Q: The target is a nucleotidyltransferase domain from Bacteroidales.

Target sequence: MNRKELVKRLKYMIKSVAPNSQTILYGSEARGEAKQNSDIDILILVDKDTVSPMEEDVITAPIYDLEIETGTIISPIVMTRKAWEAAKRKTVFYYNVMKDGVLL

Starting minibinder sequence: MSEAEREIIEIIERHERRLRYLSRRYRELARENPGGAAELARRYLYVVSRLGERLLSRIAEVLAQ

The two are predicted to dock like this:
């Protein structure tokens, strides 16, 4: 499976387990600079006030299934939209995602 | 406990949960498809190794701040 197909599967799978979420691809994959062994970096924004570790695991478990199926490292970060907005202008991470991020 | 210490504990705990999940999932998948188990083992071991490298890098970043 090529990396573009993997990103497409991630999009649909995340929508299946978190239908009201917003997924942003960032890092080298979003810039078109990814190599064969590069991580796929994704930020998953959920419309909740809080996300427990168990709720996180529901979203990330199928992502980790794809990791073992493909051998490609996928680095998900799950946060609430509120936490993401609170980080606005305060972190290098926020700036880097906004600079290069691609909404899936 | 310091902010850095709390952050490192959280990083380790997330890493441990991910490894437990991958171990369980590998064993389930290998059982379901014995003919593919060797290739699956190579992918699993590669993923676990890469996650360990990323763990060390992440902890080093926290300690350097």
């Amino acid at each position: 499976m090529n990396r573009k197909e993997l990103v497409k599967r991630l999009k649909y799978m995340i929508k299946s387990v978190a239908p009201n979420s917003q997924t942003i691809l960032y890092g080298s994959e979003a810039r078109g600079e990814a190599k064969q062994n590069s991580d796929i970096d994704i930020l998953i924004l959920v419309d909740k006030d809080t996300v427990s570790p168990m709720e996180e695991d529901v979203i990330t478990a199928p992502i980790y299934d794809l990791e073992i199926e493909t051998g490609t490292i996928i680095s998900p970060i799950v946060m609430t939209r509120k936490a993401w907005e609170a980080a606005k202008r305060k972190t290098v991470f926020y700036y880097n995602v906004m600079k290069d991020g691609v909404l899936l | 406990m310091s902010e850095a210490e709390r952050e490192i504990i959280e990083i380790i705990e997330r890493h441990e949960r991910r490894l437990r999940y991958l171990s369980r999932r590998y064993r389930e998948l290998a059982r379901e498809n014995p003919g593919g188990a060797a290739e699956l083992a190579r992918r699993y071991l590669y993923v676990v190794s890469r996650l360990g490298e990323r763990l060390l890098s992440r902890i080093a970043e926290v300690l350097a701040q």

A: All structures and binding changes here are computed predictions, not laboratory measurements.

Q: The first trial changes the binder's Tyr26 to Phe, in helix 1, where the tyrosine grazes the target's Ile68. Is that bad news for binding?

A: No, the prediction is neither good nor bad. Phenylalanine grazes Ile68 too, so the hydroxyl seems to add little. The starting design remains the running best.

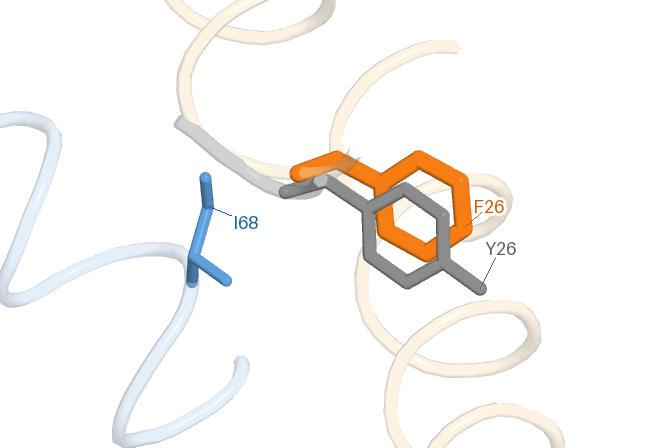
Tyr26 to Phe beside the target's Ile68, with the old side chain in gray, the new one in orange and the target residue in blue. Only one of the repeated predictions is pictured each time, with dashes for its possible hydrogen bonds; some don't hold up in repeat predictions, and the text doesn't count them.

Q: Leu51, in binder helix 2, lightly brushes the target's Glu67 and Ile73. How does Leu51 to Ala change binding?

A: It boosts predicted binding and joins the running best. Alanine has no steady contact with the target, but the binder's Arg14 now packs against the target's Glu56. A smaller side chain may let the helices settle better, though the contacts do not clearly explain the gain.

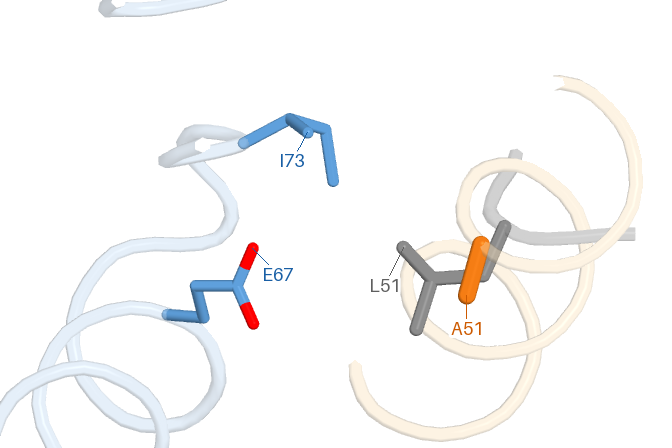
Leu51 to Ala, with the target's Glu67 and Ile73.

Q: Val47, in binder helix 2, rests against the target's Glu67 and Ile73. Val47 to Ile: keep or toss?

A: Keep; predicted binding improves, and the running best now carries Ile47 with Ala51. Isoleucine retains those contacts and also reaches the target's Ile68, so its extra carbon probably fills the nonpolar patch more snugly. Elsewhere, the binder's Arg25 stops packing against the target's Asp65 but holds their salt bridge.

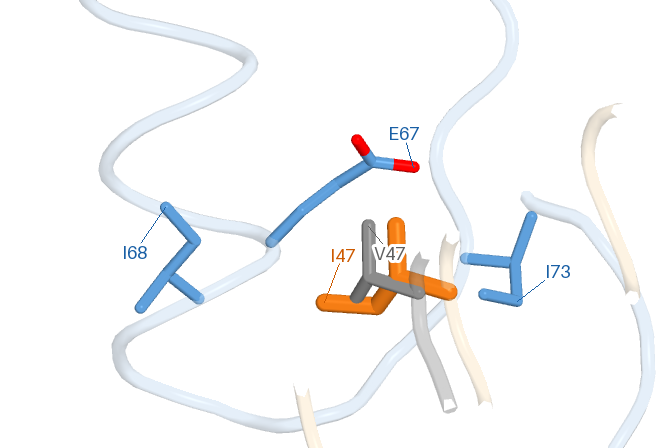
Val47 to Ile, with the target's Glu67, Ile68 and Ile73.

Q: Leu40, in binder helix 2, only just reaches the target's Ile68. Is Leu40 to Val bad news?

A: Yes, predicted binding worsens, so leucine stays. Valine makes no steady target contact. Its shorter reach may be responsible, or the poorer helix-forming tendency of a side chain that branches next to the backbone.

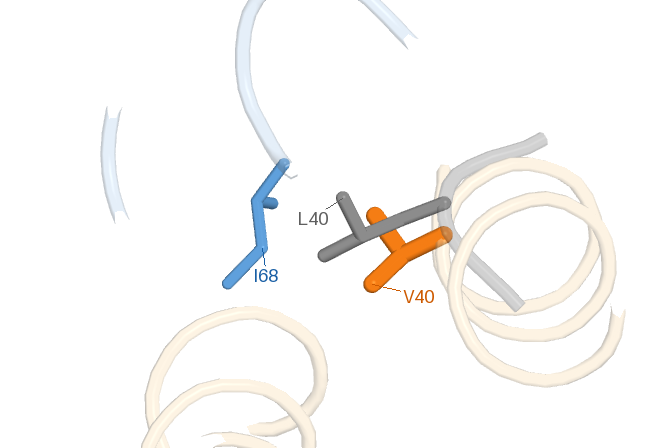
Leu40 to Val, with the target's Ile68.

Q: Arg25, in binder helix 1, forms a salt bridge with the target's Asp65. What does Arg25 to Lys do to binding?

A: It leaves predicted binding about as is. Lysine preserves the bridge and lies against the target's Asp65 and Ile68, suggesting that either positive side chain serves here. The running best keeps arginine.

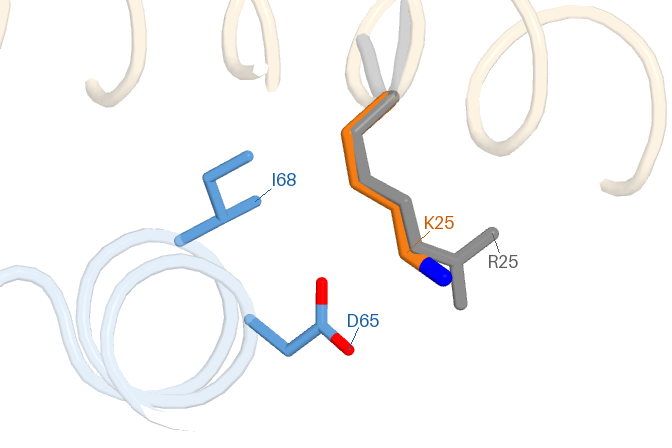
Arg25 to Lys, with the target's Asp65 and Ile68.

Q: Glu10, in binder helix 1, has no steady contact with the target. Glu10 to His: keep or toss?

A: Either, as modelled binding hardly moves. Histidine finds no partner on the target either, which probably explains why losing the charge matters so little. Glu10 stays.

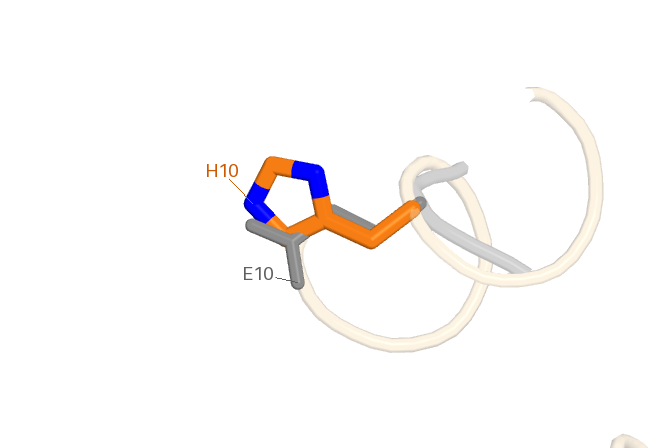
Glu10 to His, with no target residue close enough to draw.

Q: Ile9, in the same helix, also lacks a lasting target contact. Is Ile9 to Ala bad news?

A: No, it is predicted to be roughly neutral. Alanine also stays off the target, and the interface apparently does not depend on bulk here. The running best is unchanged.

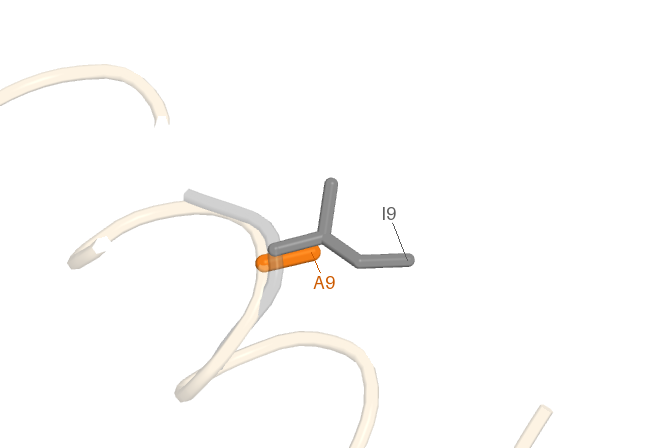
Ile9 to Ala, with no target residue near enough to show.

Q: Glu13, further along binder helix 1, has no consistent target partner. How does Glu13 to Asp affect binding?

A: Computed binding stays much the same. Aspartate carries the same charge on a shorter side chain and gains no contact, so the target probably sees little difference. Glu13 is retained.

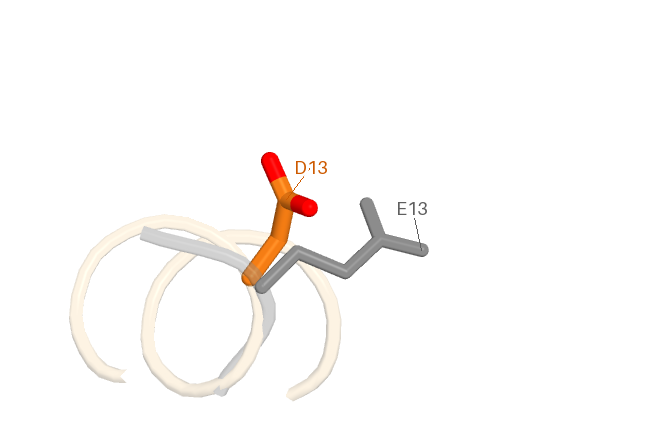
Glu13 to Asp, with no target residue within drawing range.

Q: In the running best, Leu22 of helix 1 leans on the target's Ile68. Leu22 to Val: keep or toss?

A: Either; predicted binding is essentially unaffected. Valine sits against the target's Tyr64 as well as Ile68, so this patch seems to accept either nonpolar side chain. Leucine stays in place.

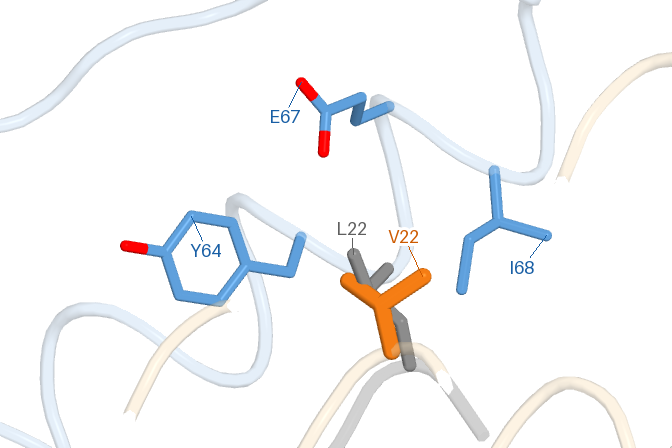
Leu22 to Val, with the target's Tyr64, Glu67 and Ile68.

Q: Arg58, in binder helix 2, skims the target's Ile77. Is Arg58 to Leu bad news for binding?

A: No, neither good nor bad in the prediction. Leucine has no steady target contact, while the binder's Arg54 loses its salt bridge to the target's Asp41 and packs against Ser75. These shifts may be minor or may cancel out. The running best keeps Arg58.

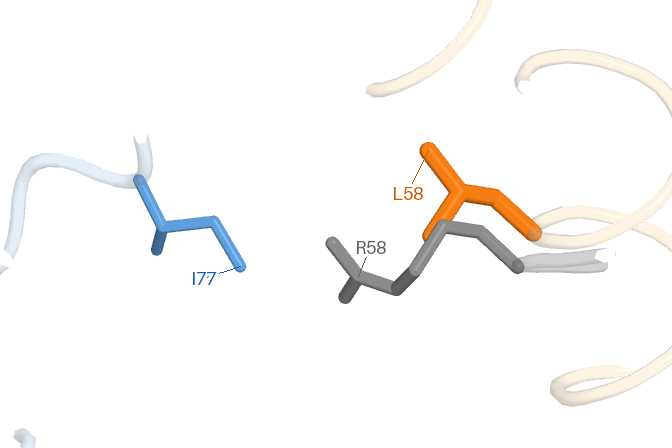
Arg58 to Leu, with the target's Ile77.

Q: Arg14, in binder helix 1, makes a salt bridge with the target's Glu56. Briefly, how does Arg14 to Lys change binding?

A: It leaves modelled binding about where it is. Lysine keeps the bridge, packs against Glu56 and hydrogen-bonds to the backbone of the target's Pro76. Preserving the charge is probably enough, and the added contacts bring no clear benefit. Arg14 stays.

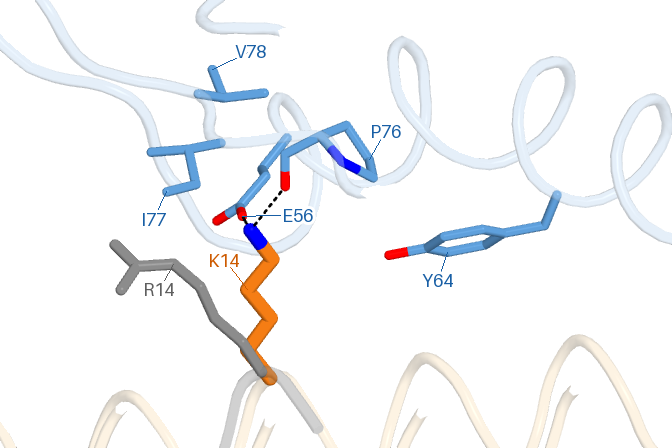
Arg14 to Lys, with the target's Glu56, Tyr64, Pro76, Ile77 and Val78.

Q: Arg50, in binder helix 2, forms a salt bridge with the target's Asp39, hydrogen-bonds to its Asn37 backbone and lies against its Ile73. Arg50 to Asn: keep or toss?

A: Toss; predicted binding worsens. Asparagine retains only the packing against Ile73. Short and neutral, it likely lacks both the reach and the charge to hold the target loop bearing Asn37 and Asp39.

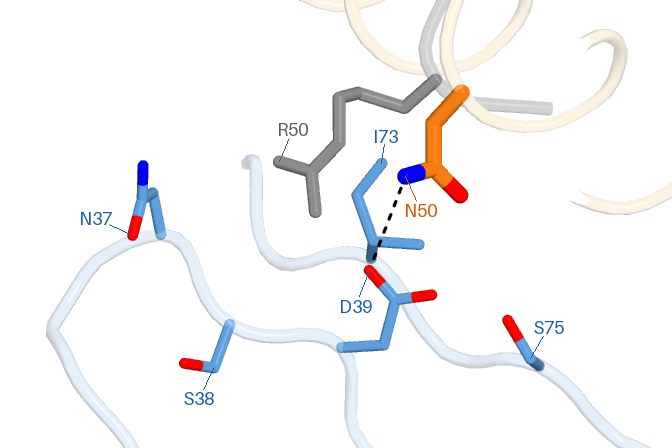
Arg50 to Asn, with the target's Asn37, Ser38, Asp39, Ile73 and Ser75.

Q: Arg17, in binder helix 1, rests on the target's Pro53 and forms salt bridges with its Glu56 and Asp57. Is Arg17 to His bad news?

A: Yes, binding is expected to weaken, so arginine stays. Histidine manages only a hydrogen bond to Asp57, probably being too short and too seldom charged to replace the bridges. The binder's Glu7 gains contacts with the target's Thr91 and Val92, but these apparently do not compensate.

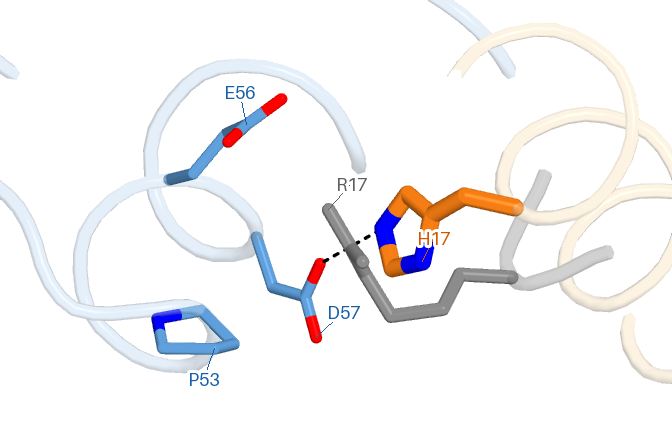
Arg17 to His, with the target's Pro53, Glu56 and Asp57.

Q: Ile47, in helix 2 of the running best, nestles against the target's Glu67, Ile68 and Ile73. What does Ile47 to Trp do to binding?

A: It erodes predicted binding severely, and Ile47 stays. Tryptophan packs against Glu67 and hydrogen-bonds to it, but loses Ile68 and Ile73. The binder's Arg43 also loses its packing against the target's Ile68 and Gly71 and its hydrogen bond to the Glu69 backbone. The large ring probably disrupts the fit of helix 2, outweighing new contacts from the binder's Leu22 and Tyr26 to the target's Tyr64 and Ile68, respectively.

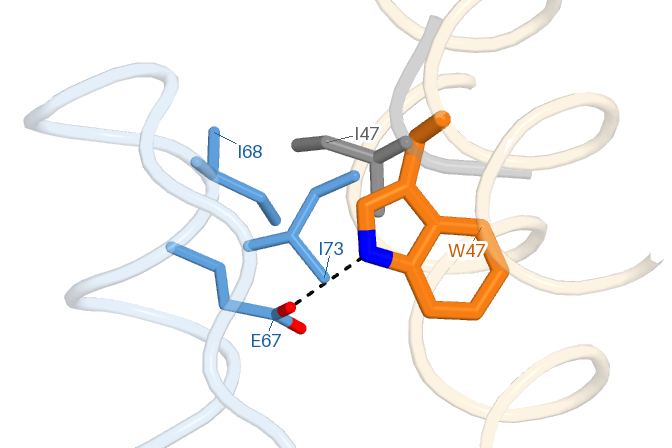
Ile47 to Trp, with the target's Glu67, Ile68 and Ile73.

Q: Back in binder helix 1, Arg25 has its salt bridge to the target's Asp65. Arg25 to Asp: keep or toss?

A: Toss; predicted binding is far worse. Aspartate touches the target's Ile68 but puts a negative charge close to Asp65. Elsewhere, the binder's Leu22 gains packing against the target's Tyr64, and the binder's Arg43 loses its packing against Ile68. Since lysine is tolerated here, the likely cause is attraction turning into repulsion.

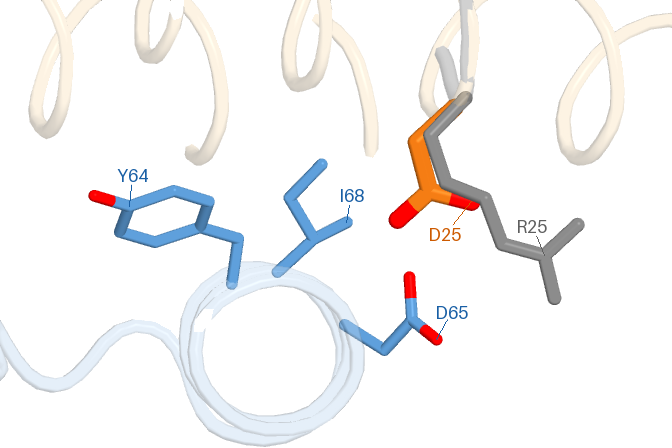
Arg25 to Asp, with the target's Tyr64, Asp65 and Ile68.

Q: Arg17, in binder helix 1, still meets the target's Pro53 and bridges to its Glu56 and Asp57. Is Arg17 to Leu bad news?

A: Yes, predicted binding falls sharply, and the substitution is dropped. Leucine makes no steady target contact. It can offer these acidic residues neither a charge nor a hydrogen bond, which may be why it costs more than histidine does.

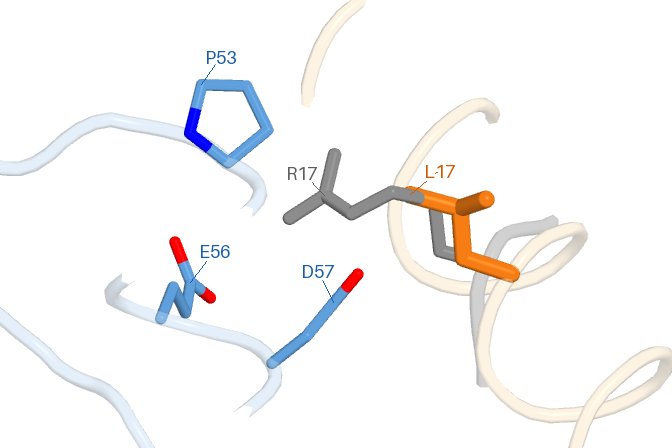
Arg17 to Leu, with the target's Pro53, Glu56 and Asp57.

Q: Which design is best overall?

A: The one combining Leu51 to Ala with Val47 to Ile. It is predicted to bind far better than the start, and its interface is modelled with confidence.

Final sequence: MSEAEREIIEIIERHERRLRYLSRRYRELARENPGGAAELARRYLYIVSRAGERLLSRIAEVLAQ

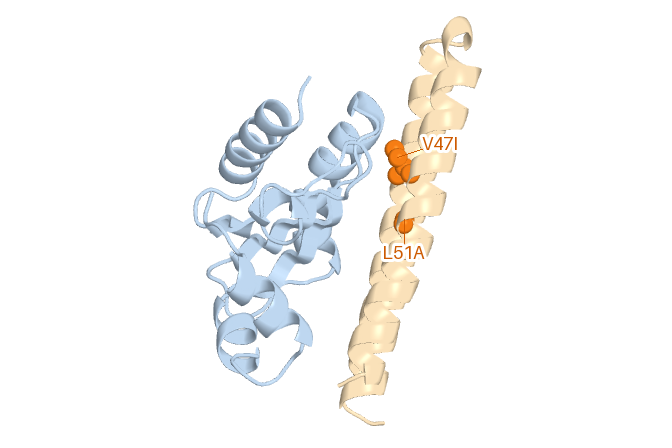
The whole final complex, with the target in pale blue, the binder in pale orange and the binder's changed side chains, Ile47 and Ala51, as orange spheres.

Q: What does this target want from a binder?

A: The predictions favor snug nonpolar packing flanked by positive charge. On binder helix 2, position 47 suits a medium-sized branched side chain against the target's Glu67, Ile68 and Ile73: isoleucine does better than valine, and tryptophan far worse than isoleucine. Nearby, alanine is favored over leucine at 51, and leucine over valine at 40. On helix 1, either leucine or valine serves at 22.

For the target's acidic residues, the predictions favor long, positive partners: binder Arg17 for Glu56 and Asp57, binder Arg50 for Asp39, and arginine or lysine at 14 for Glu56 and at 25 for Asp65. The modelled interface also includes binder Arg18 bridging to the target's Glu67, Tyr21 lying on its Ala61, Tyr64 and Asp65, Arg43 bonding to its Ile68 and Glu69 backbone, and Arg54 bridging to its Asp41. No trial substitutes those residues, so their importance is inferred from contacts alone.

The substitutions tried at binder positions 9, 10, 13, 26 and 58, which have little or no target contact, make little predicted difference. What the predictions argue against is a bulky ring at 47, a negative charge at 25, and shorter, uncharged side chains at 17 or 50.